# Substitutions in a nanobody against a bacterial RES domain-containing protein

The target was a bacterial RES domain-containing protein: MPRLWRISNHADLTGRGGLRAGGRWHSRGHPVVYTTQHPAAALLEALVHLELDGSERLPRRFRLLEIEAPDALPTGSLRAASLARNWRDDEQRTRALGDAWLRAGRSALLFVPSAIVPRTRNCLLNPLHGDAARLRIVSAVRYPFDARLFR

The starting nanobody, numbered sequentially along its chain, was: DVQLVESGGGLVQAGGSLRLSCAASGFTVDDYIMYWGRQAPGKGREWVSGIAAGRNYTAYASSVKGRFTISRDNAKNTLYLQMNNLKPEDTALYYCARANFGGGRGTAYAYWGQGTQVTVSS

Folding the sequences together gives this model.
């Protein structure tokens, strides 16, 4: 099982943000945590969110979370080949797929294609699924953004 | 100290019902994601149901959806699992757990109770 990575203001896996806002793979009201398979991908996801939000606040409290999952933990997967060619542009459809996975309770983890980084997967975490309790945050380091990222 | 004490298990005929209780102390149940899990003889632990903190937003394993209902009573600080239409394959040790996802780096993401036995006969 690869390590999972997330850049976040909070070092927790509660998924409370999903209760307040929807995402590409879930409707508002679901506790969900979005993670990546590499810290560089986590940075790209964070940068996209900052740019889309229009925020001028520097993310001084951001942490790079390193998350460990047991090798034998059951997981789900949505492969890009099983999705329509325009899936990146059809958030209603990707949201419906994620919501179905959340409602079905089949796994705590779901691997999905990244919309931002080709040939790369992200991983959704359902904290209501009890297998989520087998994950741990193994490091949570401060992540000061390099000024060159904003040039 | 955090403690979780399950009760309400027993022997029941297939098609019957049971209500399990999980009395919590040392914390407020409504503040945490709570789970029910089970372990059948000779098998690994299986998640059964979860309930969100502060809300009645719930999730169920496919094997129990439509038959089991998770709930809590905040006045009694107690988590419940109502089990209807029980089947022999529901026979297991049932336990509740509190998710411990907040507070940063750590080695444990849940506190578990000791369990209550449910046996469903044909």

All structures and binding effects described here were computed, and would need experiments to confirm them.

## Y35V/Y57W

The binder with Y35V/Y57W was predicted to bind far less avidly than the starting design, which remained the template (the best design so far, on which each mutant was built). Binder Tyr35 in CDR1 had hydrogen-bonded to the backbone of target Pro127 and rested against Leu128, His129 and Gly130. Binder Tyr57 in CDR2 had hydrogen-bonded to target His30. The mutant could not be placed reliably on the target. Valine lacks tyrosine's reach and hydroxyl, and tryptophan needs more room, so either substitution could have been responsible.

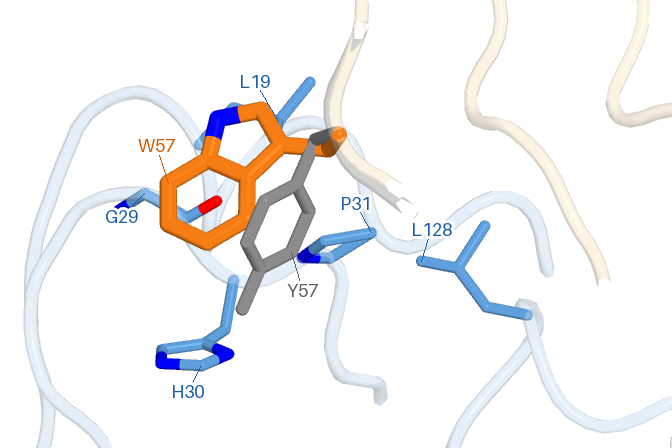
Y57W laid onto the template's pose near target Gly29, His30, Pro31 and Leu128, with the old side chain gray, the new one orange and target residues blue. Each close-up shows one of several predicted models, with close polar atoms joined by dashes; the text goes by what most predictions agree on, which may be fewer bonds.

## F101N

When F101N was put into the binder, predicted affinity roughly held, and the template was kept. Phe101 in CDR3 had made a backbone-to-backbone hydrogen bond with target Leu13 and touched Leu13, Thr14, Pro127, Ala132 and Ala133. Asn101 retained only Thr14. Binder Gly104 also lost its backbone bond to target Ala11, and binder Arg105 its contact with target Val138. The contacts did not explain why these losses cost so little.

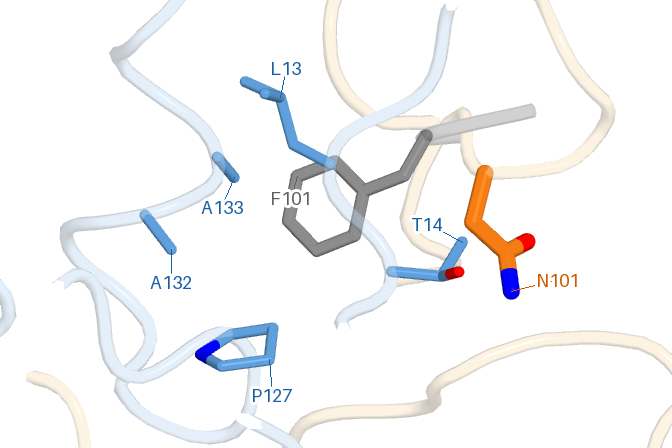
F101N beside target Leu13, Thr14, Pro127, Ala132 and Ala133.

## A59Y

With A59Y, the complex was expected to form far less readily, and the mutant was dropped. The methyl group of binder Ala59 in CDR2 had sat against target Leu128. No dependable binding geometry emerged with tyrosine, suggesting that its ring did not fit the space beside that leucine.

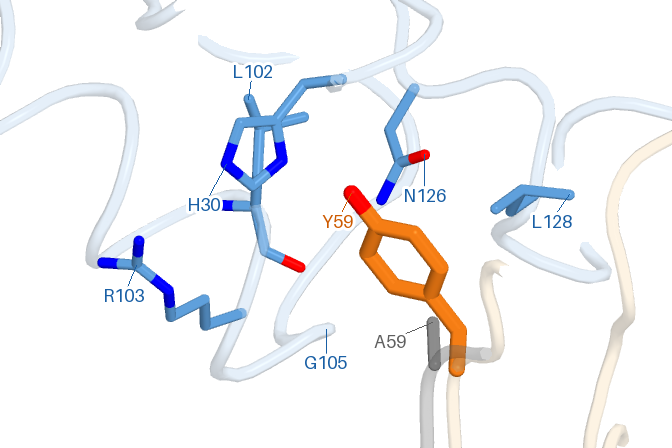
A59Y with target His30, Leu102, Arg103, Asn126 and Leu128.

## A52S/Y109T

The A52S/Y109T mutant was predicted to bind more avidly and became the template. Binder position 52 only grazed target Leu128, as either alanine or serine. In CDR3, Tyr109 had lain along target Ala133, Leu135, Arg136 and Ile137, hydrogen-bonding to the Ile137 backbone. Thr109 bonded to the Ala133 backbone instead and still touched Arg136. A shorter hydroxyl-bearing side chain may have suited this stretch, but neither substitution was tested alone.

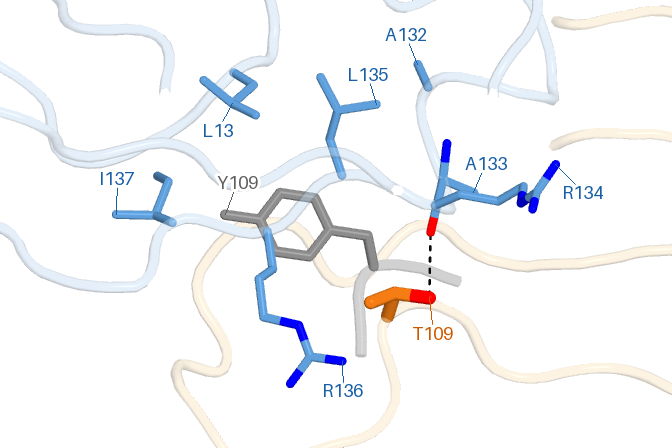
Y109T beside target Ala133, Leu135, Arg136 and Ile137.

## I51L/A99P

When I51L/A99P was added, computed affinity rose, and both substitutions were carried forward. Binder Leu51, like isoleucine before it, only brushed target Leu128. Binder Pro99 made marginal contact with target Ala133, where alanine had had no consistent partner.

The larger changes lay elsewhere. Binder Tyr35 exchanged its packing against target His129 for a hydrogen bond to that residue's backbone, binder Ser52 settled against target Leu128, and binder Lys65 gained a bond to the backbone of target Ala104. Binder Trp47 lost its contact with target Gly105 and its bond to the Leu128 backbone. The benefit was probably indirect, perhaps through proline stiffening the base of CDR3 or leucine shifting CDR2.

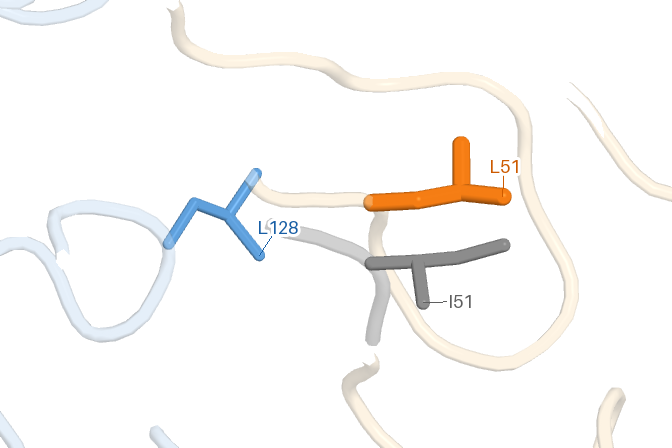
I51L with target Leu128.

## R105Y

With R105Y, the complex was expected to form about as readily as before, so the template stayed. Binder Arg105 in CDR3 had scarcely reached target Ile137. Tyr105 lay along target Ile137, Val138, Ser139 and Ala140 and hydrogen-bonded to the Val138 backbone. Binder Phe101 also regained its backbone bond with target Leu13, which this template lacked. The broader contact brought no clear predicted advantage, possibly because ordering a glycine-rich loop offset the gain.

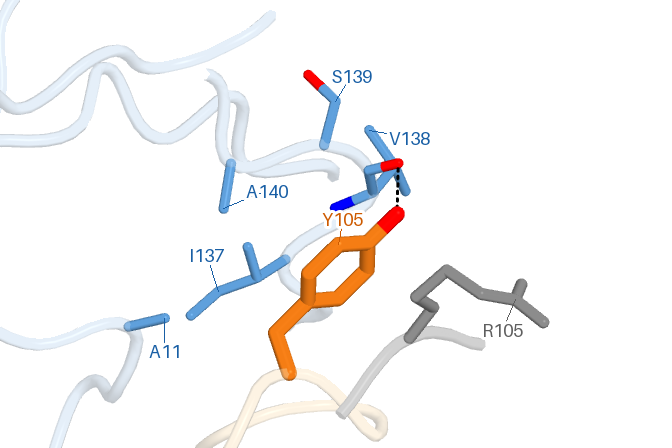
R105Y, with the old binder laid onto the new pose, beside target Ile137, Val138, Ser139 and Ala140.

## I33L/F101I

The binder with I33L/F101I was predicted to bind less avidly than the template and was set aside. Leu33 in CDR1 kept isoleucine's contacts with target Pro127 and Leu128. Binder Ile101 made the backbone bond with target Leu13 and touched Leu13 and Ala132, but gave up Thr14, Pro127 and Ala133. Binder Lys65 lost its bond to the backbone of target Arg103. Both new side chains were hydrophobic, so altered shape at either site was a plausible cause.

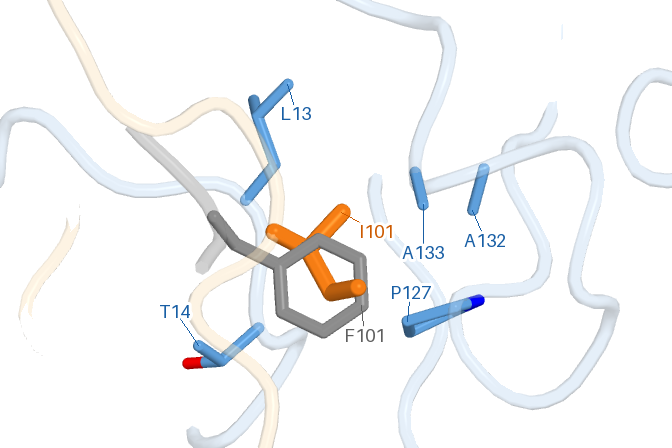
F101I among target Leu13, Thr14, Pro127, Ala132 and Ala133.

## A59W/F101N

When A59W/F101N was introduced, predicted affinity fell steeply, and the template was retained. Binder Ala59 had touched target Leu128, and binder Phe101 the patch around target Leu13 and Ala132, but the mutant had no well-defined placement. Crowding by Trp59 was the likelier cause, since A59Y alone had been very damaging and F101N alone about neutral, although both results came from the starting design.

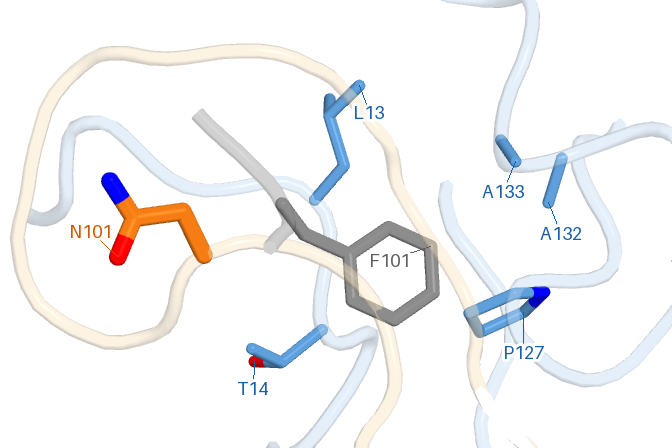
F101N near target Leu13, Thr14, Pro127, Ala132 and Ala133.

## I33Y/L51V

With I33Y/L51V, the complex was expected to form much less readily, and neither substitution was kept. Binder Ile33 had rested on target Pro127 and Leu128, while binder Leu51 lay at the fringe of the interface. Modelling gave no trustworthy complex. Tyrosine may have been too large for the contact with that target loop, though valine could also have disturbed the support for CDR2.

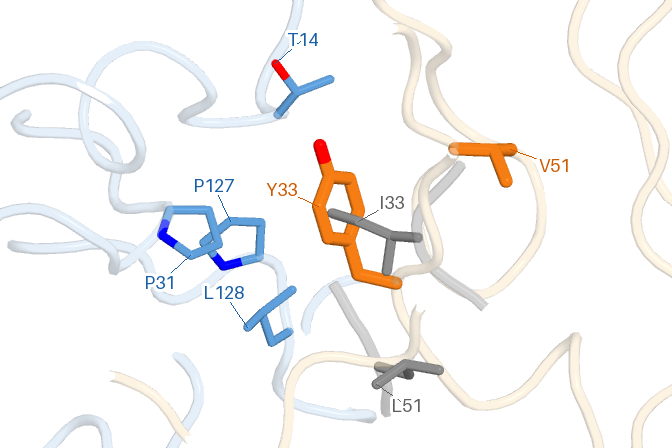
I33Y/L51V with target Thr14, Pro31, Pro127 and Leu128.

## F101E

The F101E mutant was predicted to bind far less avidly and was discarded. Binder Phe101 had covered a largely nonpolar surface formed by target Leu13, Thr14, Pro127, Ala132 and Ala133. With glutamate, no reliable arrangement was found. Because neutral asparagine had been tolerated in the starting design, the cost of burying a negative charge seemed a better explanation than loss of the ring.

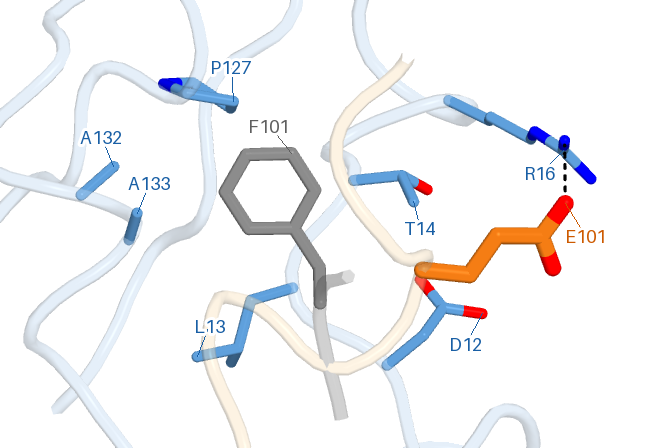
F101E near target Asp12, Leu13, Thr14, Arg16, Pro127 and Ala132.

## A59S/F101Y

When A59S/F101Y was put in, computed affinity dropped sharply, leaving the template unchanged. Each substitution added a hydroxyl at a mostly nonpolar contact: binder position 59 against target Leu128, and binder position 101 against the patch around target Leu13. The mutant's binding geometry was unresolved. Either hydroxyl might have been stripped of water without finding a partner, and their effects could not be separated.

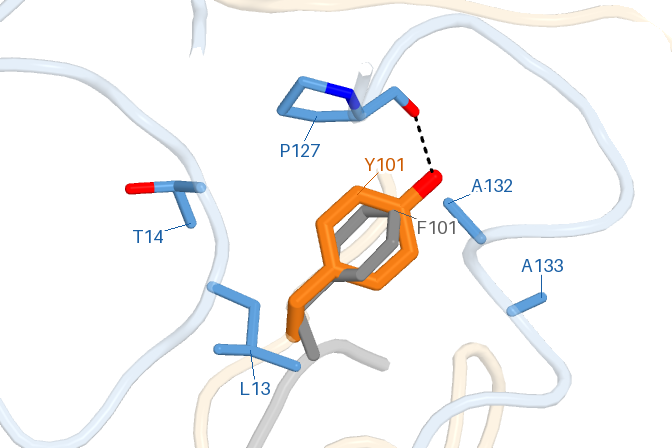
F101Y beside target Leu13, Thr14, Pro127, Ala132 and Ala133.

## G50D/G104Y

With G50D/G104Y, the complex was predicted to form far less readily, and the pair was dropped. Binder Gly50 in CDR2 had just skimmed target Leu128, and binder Gly104 had no persistent contact in this template. The mutant yielded no credible bound structure. Aspartate could have brought bulk and charge too near the leucine, or tyrosine could have restricted a CDR3 conformation that needed glycine.

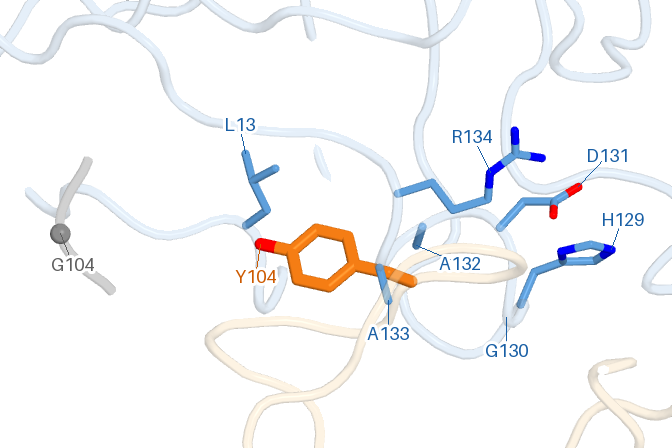
G104Y laid onto the template's pose, with target Leu13 and the stretch from His129 to Arg134.

## G50I

The binder with G50I was expected to bind much less avidly than the template and was not retained. Its position on the target was uncertain. Binder Gly50 had hardly touched target Leu128, yet even a hydrophobic replacement was poorly tolerated. Glycine's value probably lay in leaving room for that leucine and the surrounding binder side chains.

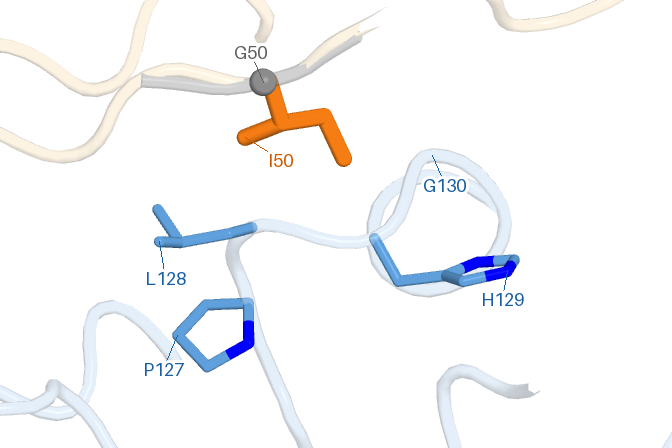
G50I laid onto the template's pose, beside target Pro127, Leu128, His129 and Gly130.

## F101L

When F101L was introduced, predicted affinity rose, and this mutant became the template. Binder Leu101 kept phenylalanine's contacts with target Leu13, Ala132 and Ala133, released Thr14 and Pro127, and formed the backbone-to-backbone bond with Leu13. Ile101 had made that bond too, in a double mutant that fared worse, so the bond alone was no guarantee. Leucine may have let the backbones meet while still reaching both alanines.

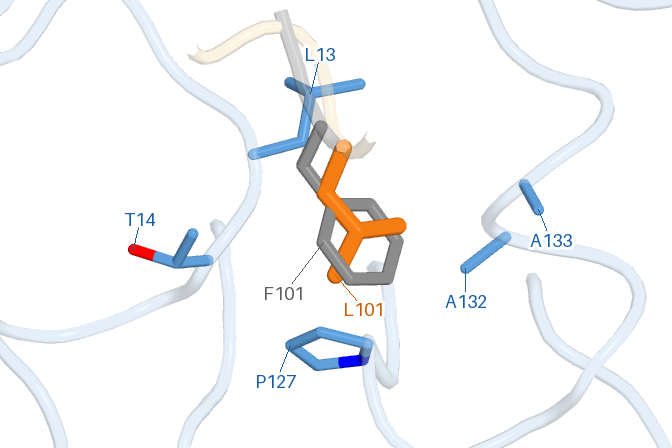
F101L among target Leu13, Thr14, Pro127, Ala132 and Ala133.

## Y35F/L101D

With Y35F/L101D, the complex was expected to form far less readily, and the template stood. No convincing placement was obtained. Phenylalanine removed the hydroxyl from binder Tyr35, which had hydrogen-bonded to the backbones of target Pro127 and His129. Aspartate put a charge where binder Leu101 had met target Leu13, Ala132 and Ala133. Given the F101E result, that charge might have sufficed, leaving the hydroxyl's importance unsettled.

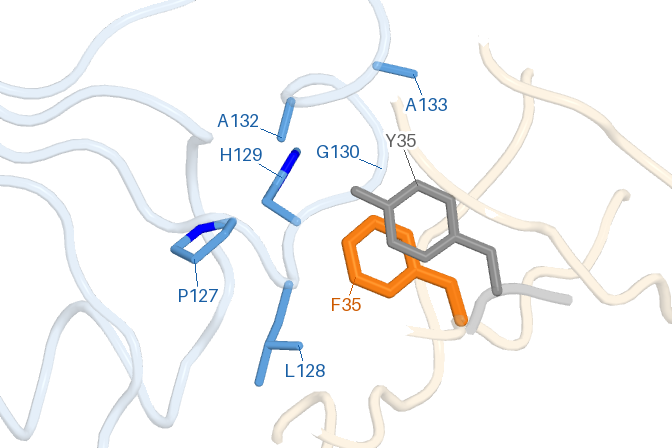
Y35F with target Pro127, Leu128, His129 and Gly130.

## Y57M/G103R

The Y57M/G103R mutant was predicted to bind about as avidly as the template and was not carried forward. Binder Tyr57 had leaned on target Gly29 and His30, whereas Met57 lay against His30 and Pro31. Binder Gly103 had grazed target Ala11, and Arg103 came close to the like charge of target Arg16. An aromatic ring at position 57 appeared dispensable, although a gain from one substitution could have masked a loss from the other.

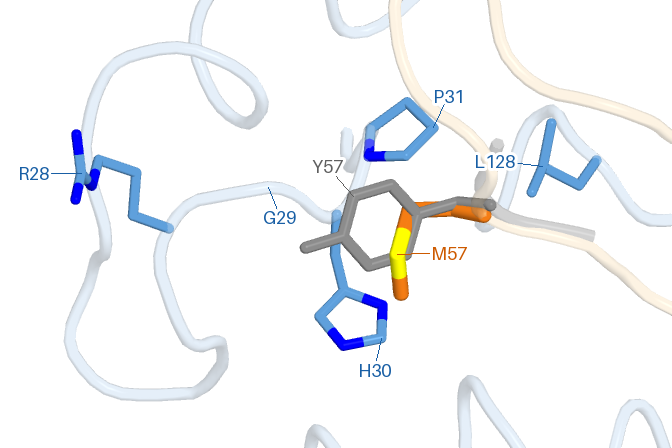
Y57M beside target Arg28, Gly29, His30, Pro31 and Leu128.

## G50F/A59L

When G50F/A59L was put into the binder, computed affinity fell heavily, and the template was kept. Binder Gly50 and Ala59 had both bordered target Leu128, and the mutant could not be positioned with any certainty. Crowding around that leucine was the probable cause, consistent with the single substitutions G50I and A59Y.

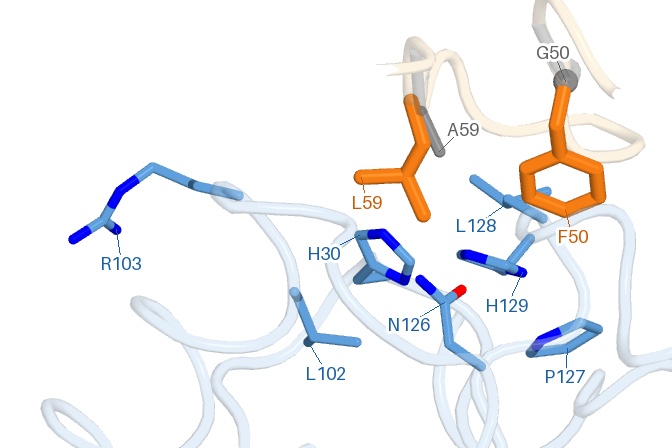
G50F/A59L laid onto the template's pose, near target His30, Arg103, Pro127, Leu128 and His129.

## I51L/A52S/A99P/F101L/Y109T

The best design overall carried I51L/A52S/A99P/F101L/Y109T. It was predicted to bind far more strongly than the starting nanobody, and its interface was modelled with confidence.

Its sequence was: DVQLVESGGGLVQAGGSLRLSCAASGFTVDDYIMYWGRQAPGKGREWVSGLSAGRNYTAYASSVKGRFTISRDNAKNTLYLQMNNLKPEDTALYYCARPNLGGGRGTATAYWGQGTQVTVSS

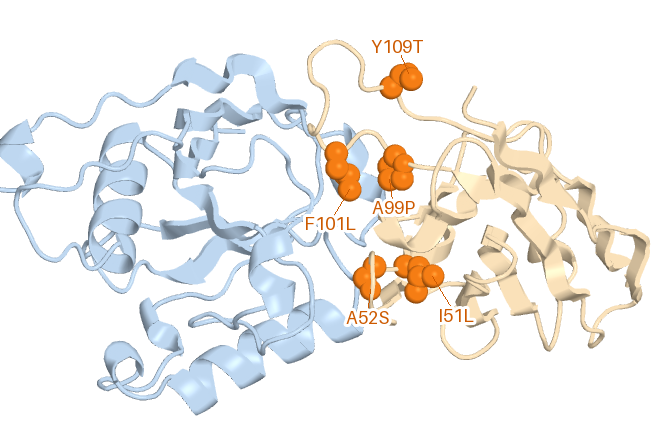
The whole final complex, with the target pale blue, the binder pale orange and the side chains that differ from the start as orange spheres.

## What the predictions favored

The predictions favored a close fit around the target's Pro127 to Gly130 segment, especially Leu128. Binder Ile33, Trp47, Ser52 and Ala59 supplied the packing, while the hydroxyl of binder Tyr35 bonded to the target backbone. Binder positions 50 and 59 did best with glycine and alanine. Mutants replacing Ile33 or Tyr35 fared worse, though always with a second substitution present.

Alongside this core, binder Lys65 donated hydrogen bonds to the backbones of target Arg103 and Ala104, and binder position 57 accommodated tyrosine or, in a double mutant, methionine against target His30. At binder position 101, the predictions preferred leucine, a medium-sized hydrophobic side chain, against target Leu13, Ala132 and Ala133. A52S/Y109T and I51L/A99P helped as pairs, with individual contributions unknown.

The clearest things to avoid in the binder were added bulk at positions 50 and 59 and negative charge at 101. Extra contact from position 105 offered no clear predicted gain, suggesting that fit at the core mattered more than a wider interface.